The target is a SocA family protein from a Chloroflexota bacterium, and the sequence used here may represent just one of its domains. The site is built from helices and neighbouring loops, and combines nonpolar side chains with polar groups and exposed backbone. The binder is a helical miniprotein of 71 residues.

Target sequence: MYRPQFNAEKFRGLLLYVADQARKNNDRYFGAVKLNKVLYYSDFIMFKRYGEPITGATYQKLREGPAPKQLLRQRRRLIKDGLAELKPTQVFNYVQRRLIPTTTNIDPEEWGFDGREVAVINEVLDELKDMTAADVSEMSHNEIGWINAKEGQTIPYETALLDPIYGDGSSELQMNPDDEP

Starting binder: MSRLERLLRALVSSGRENSRATGKEIYKYVKDDLEMRRLVAQMIIADPDGDEAYFRERRRFLLERFRRRQR

At the outset, the binder's second helix lies against target residues F47, E158, L161 and L162, while its third helix runs across I144, N148 and P156. Every structure and every verdict on binding below comes from computation, with no experimental measurement behind it.

## Trial 1: position 37

The mutation R to Q at position 37, in the binder's third helix, is predicted to impair binding. R37 donates a hydrogen bond to the backbone of target L162, whereas glutamine only rests against that residue. The pose shifts, and binder residues R38 and A41 lose contact with target I144. Glutamine can also donate hydrogen bonds, so the likely shortfall is in reach or geometry. The starting design remains the current lead.

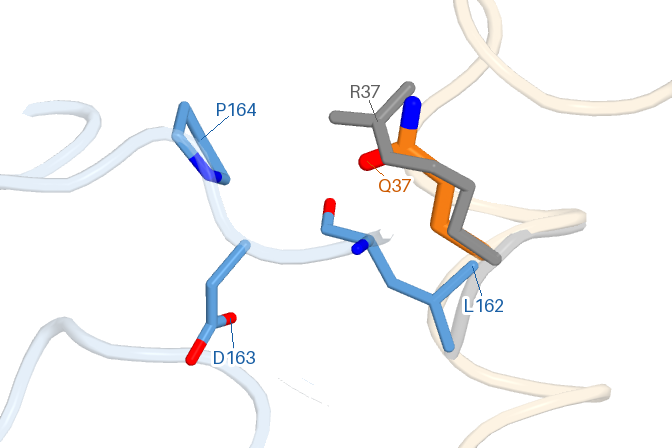
R to Q at position 37 near target L162, D163 and P164, with the old binder laid onto the new pose, the old side chain gray, the new one orange and target residues blue. Each close-up shows one of several predicted models, with close polar atoms joined by dashes; some don't hold up in repeat predictions, and the text doesn't count them.

## Trial 2: position 29

With Y to L at position 29, in the second helix, the design scores far below the current lead. No reliable pose emerges for the mutant. Y29 has no consistent contact with the target, so the contacts do not explain the loss. The tyrosine may support the binder's own fold, though that is conjecture, and it is retained.

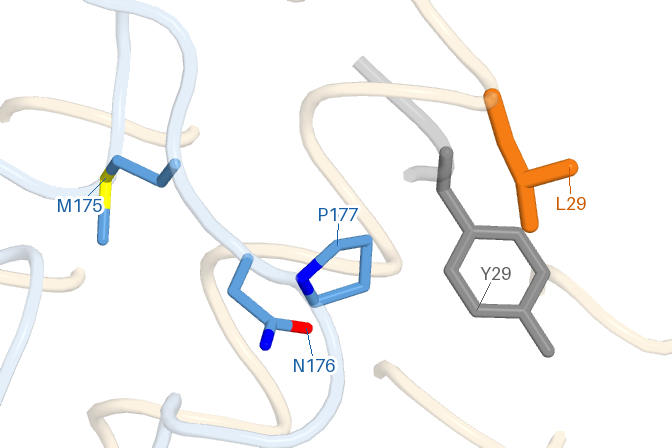
Y to L at position 29, with target M175, N176 and P177.

## Trial 3: position 42

Changing Q to E at position 42, in the third helix, is predicted to be strongly deleterious. Q42 lies against target N148 and forms a hydrogen bond with it; with glutamate, the complex cannot be modelled with confidence. The side chains are almost the same shape, but glutamate has a negative charge and lacks the amide's donor group. Either difference could make it a poor partner at this spot. Q42 stays.

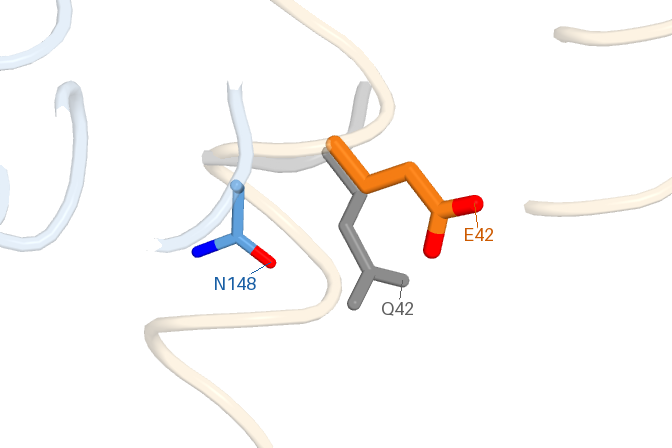
Q to E at position 42, beside target N148.

## Trial 4: position 48

The mutation P to Y at position 48, in the third helix, is predicted to improve binding greatly. Proline only grazes target R3. Tyrosine packs against target M1, R3, T154 and P156, and its backbone forms a hydrogen bond with R3. The pose shifts: binder I44 picks up target T159 and binder D49 hydrogen-bonds to Q153, while binder K24 leaves L161 and binder I45 leaves G145 and T159.

The broad aromatic ring probably covers a patch that proline is too small to reach, bridging the target's N-terminus and the segment around P156. This design becomes the current lead.

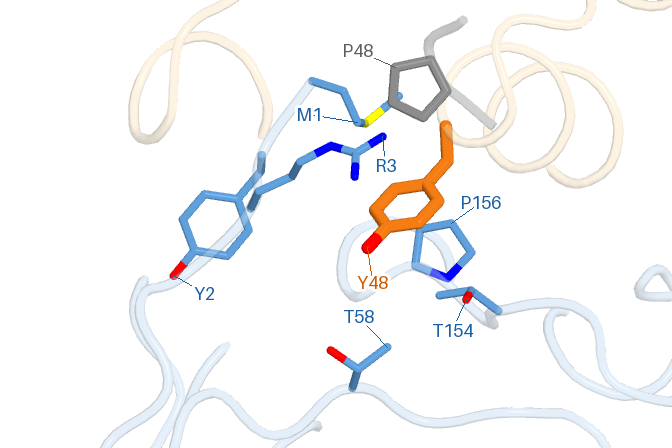
P to Y at position 48, with the old binder laid onto the new pose, among target M1, Y2, R3, T58, T154 and P156.

## Trial 5: position 20

Predicted binding is improved by R to H at position 20, in the second helix. In the current lead, R20 hydrogen-bonds to the backbone of target F47, K48 and R49 and packs against F47 and G51. Histidine gives up the bond to R49 but keeps the others, and extends the packing to K48 and L161. Farther away, binder L11 meets target M1, binder D47 bonds to the M1 backbone, and Y48 adds a hydrogen bond to R3.

A compact ring that can both donate a hydrogen bond and pack closely seems to suit this niche better than a long, flexible chain. H20 joins Y48 in the current lead.

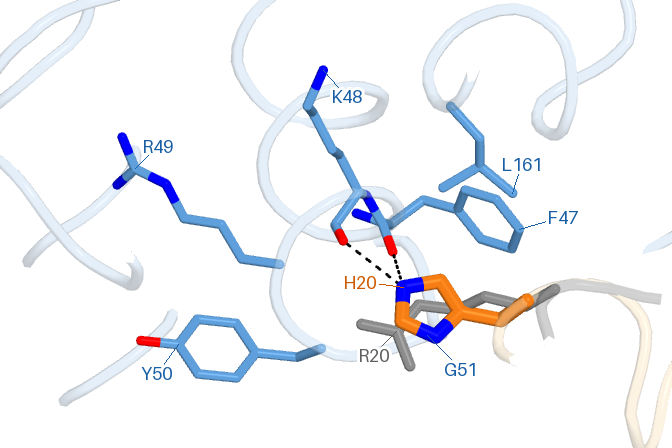
R to H at position 20, with target F47, K48, R49, Y50, G51 and L161.

## Trial 6: position 61

The mutation F to M at position 61, in the fourth helix, is predicted to be neutral. Neither side chain keeps in contact with the target. Binder R37 gains a salt bridge with target D163, while binder I44 and I45 lose T159 and Q153, respectively. These indirect changes bring no net advantage, and the mutation is not carried forward.

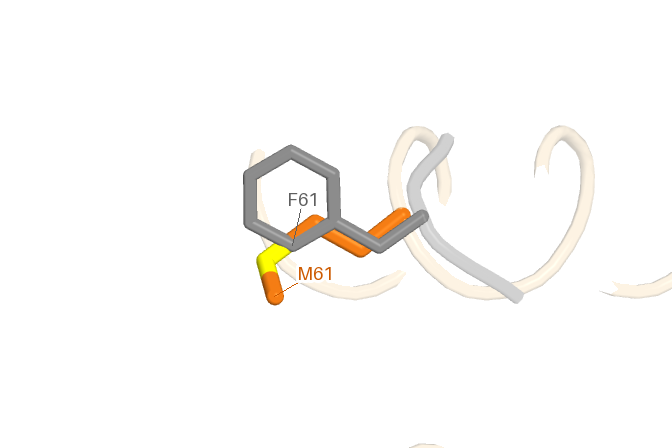
F to M at position 61, with no target residue close enough to be drawn.

## Trial 7: position 38

A design with R to Q at position 38, in the third helix, ranks about level with the current lead. Both side chains lie against target I144 and N148, and glutamine adds a hydrogen bond to N148. An extra bond need not help, since polar groups must give up water to form it. The positive charge appears dispensable here, but the current lead keeps R38.

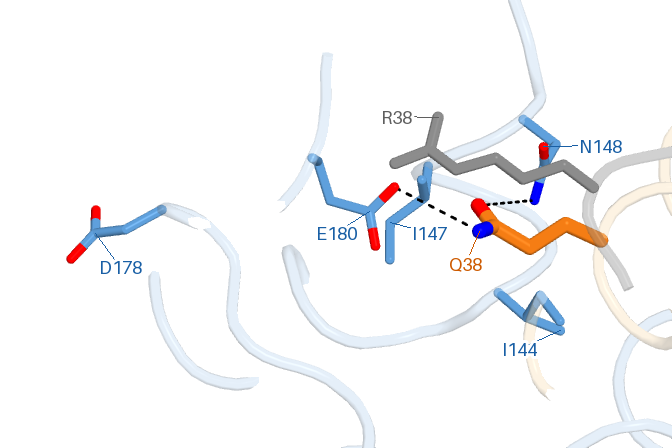
R to Q at position 38, near target I144, I147, N148, D178 and E180.

## Trial 8: position 17

Predicted binding is essentially unchanged by E to R at position 17, in the loop before the second helix. Neither residue engages the target steadily, which probably explains why even a reversal of charge is tolerated. E17 remains.

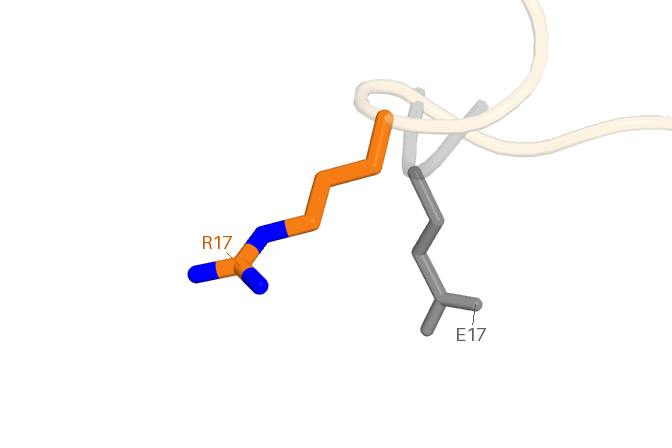
E to R at position 17, with no target residue within drawing range.

## Trial 9: position 16

Changing R to S at position 16, in the same loop, is predicted to be neutral. Serine touches target Y2 just as arginine does, although binder R38 loses its contact with N148. The contact with Y2 seems to need neither length nor charge. The current lead is unaltered.

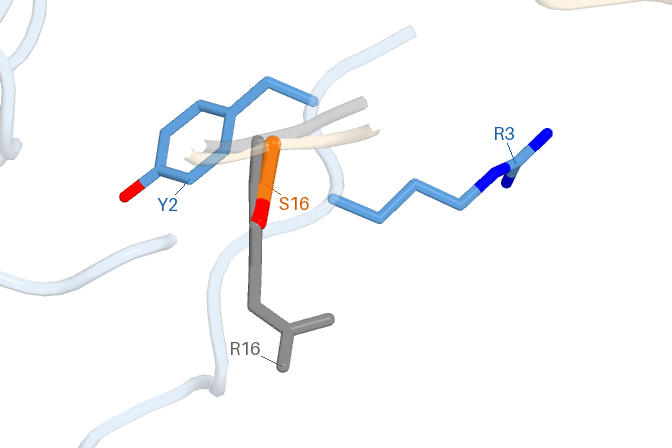
R to S at position 16, beside target Y2 and R3.

## Trial 10: position 20

With H to L at position 20, the design ranks worse than the current lead. Leucine still packs against target G51 and L161, but loses histidine's packing on F47 and K48 and cannot hydrogen-bond to their backbone. Binder L11 also leaves M1, and the bonds from binder S19 to E158 and from D47 to M1 disappear. Nonpolar bulk alone appears insufficient beside exposed backbone, where both arginine and histidine supply a donor. H20 is kept.

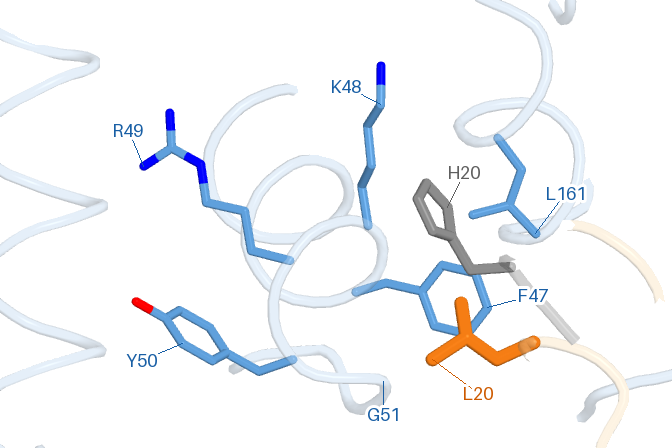
H to L at position 20, with target F47, K48, R49, Y50, G51 and L161.

## Trial 11: position 11

The mutation L to F at position 11, in the first helix, scores about the same as the current lead. Phenylalanine preserves leucine's contact with target M1 and also reaches E158, while binder R38 loses N148. There is room for a ring, but touching a charged side chain probably offers it little reward. L11 stays.

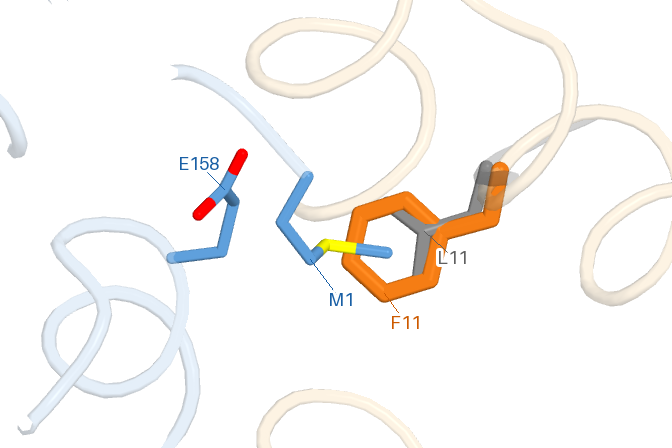
L to F at position 11, near target M1 and E158.

## Trial 12: position 20

Changing H to S at position 20 is predicted to impair binding. Serine only brushes target F47, K48, G51 and L161, and histidine's hydrogen bonds to the backbone are gone. Binder K24 now bonds to the backbone of K48, but L11 loses M1, D47 loses its bond to M1, and Y48 loses its added bond to R3. Serine is polar yet apparently too short. Taken with leucine, this suggests that the position needs both a donor and enough size to place it. The current lead retains histidine.

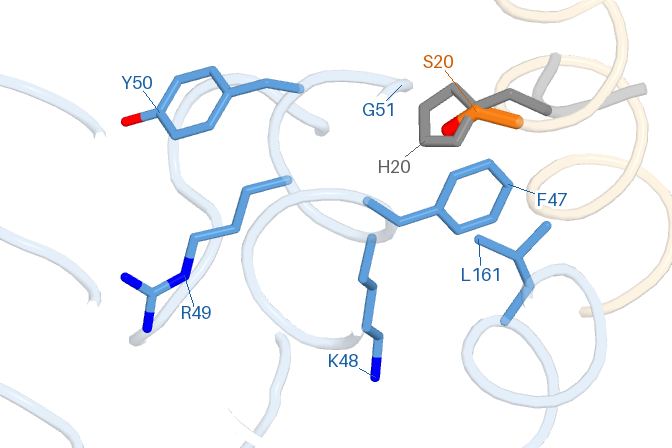
H to S at position 20, with target F47, K48, R49, Y50, G51 and L161.

## Trial 13: position 27

The mutation Y to W at position 27, in the second helix, leaves predicted binding unchanged. Tyrosine rests on target L162, and tryptophan covers L162 and extends to D163. Either ring seems adequate for the leucine, and the added surface earns nothing evident. Y27 is retained.

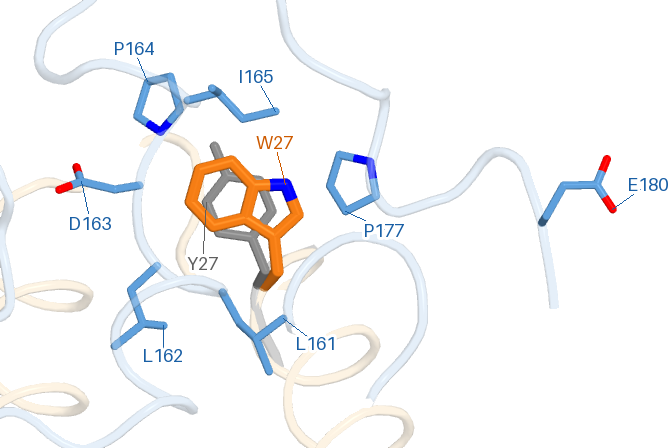
Y to W at position 27, with nearby target residues including L161, L162, D163 and P164.

## Trial 14: position 71

A design with R to Q at position 71, the binder's C-terminus, ranks alongside the current lead. Neither residue has a lasting contact with the target, so removing this charge would be expected to matter little. The mutation is not adopted.

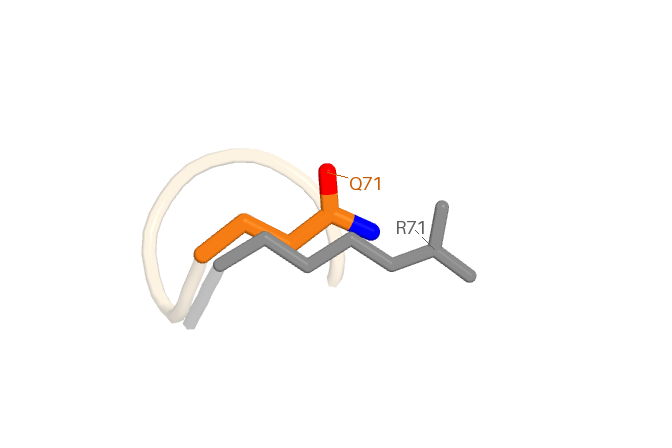
R to Q at position 71, with no target residue near enough to appear.

## Trial 15: position 37

Predicted binding is sharply reduced by R to M at position 37. Methionine makes only glancing contact with target I144 and L162, and its side chain cannot replace arginine's hydrogen bond to the L162 backbone. Binder L11 again loses M1, and the bond from D47 to M1 and the added bond from Y48 to R3 go too. Glutamine and methionine both forfeit the bond to L162 and both rank worse, which points to that bond as an anchor. R37 stays.

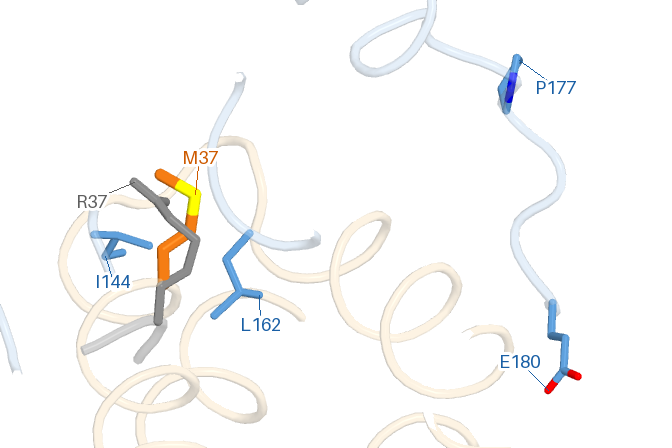
R to M at position 37, near target I144, L162, P177 and E180.

## Trial 16: position 48

The mutation Y to F at position 48 is predicted to be neutral. Phenylalanine keeps the packing against target M1, R3, T154 and P156, along with the backbone hydrogen bond to R3. Tyrosine's additional bond to R3 is lost, as is the contact of binder R38 with N148. The advantage over proline therefore seems to owe little to the hydroxyl and more to the ring. The current lead keeps Y48.

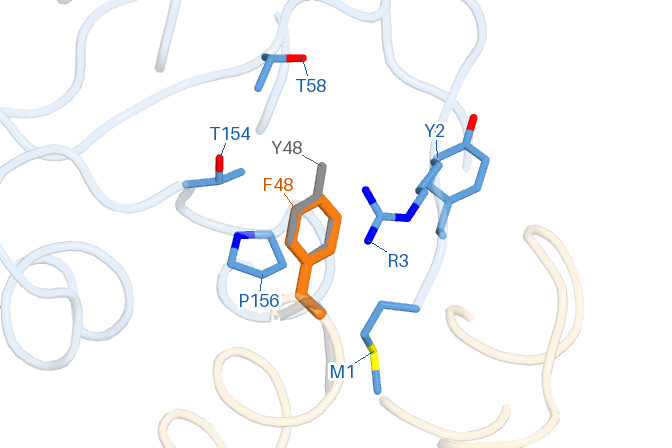
Y to F at position 48, among target M1, Y2, R3, T58, T154 and P156.

## The resulting design

The best design carries P to Y at position 48 and R to H at position 20. It scores far above the starting binder, and its interface is predicted with confidence.

Final binder: MSRLERLLRALVSSGRENSHATGKEIYKYVKDDLEMRRLVAQMIIADYDGDEAYFRERRRFLLERFRRRQR

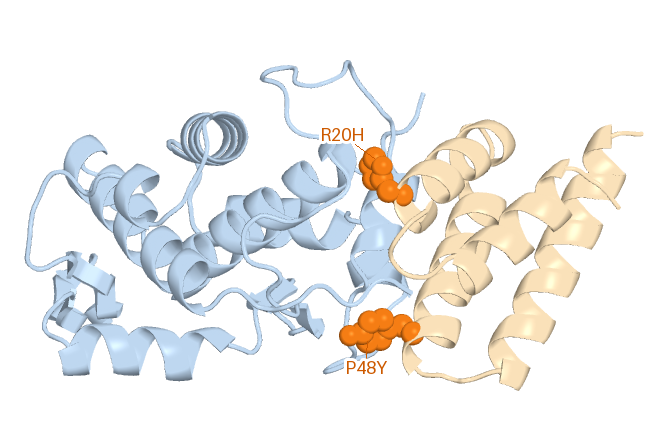
The whole final complex, with the target pale blue, the binder pale orange and the side chains that differ from the start as orange spheres.

## What the target wants

The predictions favor an aromatic ring, tyrosine or phenylalanine, at binder position 48, covering target M1, R3, T154 and P156. They also favor donors that reach exposed target backbone: histidine at position 20 for F47 and K48, with arginine less good, and arginine at position 37 for L162. The neutral amide of Q42 is preferred over glutamate beside target N148. Binder V40, A41, I44 and I45 supply nonpolar packing along the third helix, although no trial varies them.

The choices to avoid, by these predictions, are proline at 48, leucine or serine at 20, glutamine or methionine at 37 and glutamate at 42. Leucine at 29 also fares badly, even though the tyrosine it replaces has no steady hold on the target. Binder positions 11, 16, 17, 27, 38, 61 and 71 tolerate the substitutions tried, and extra contacts there bring no predicted gain.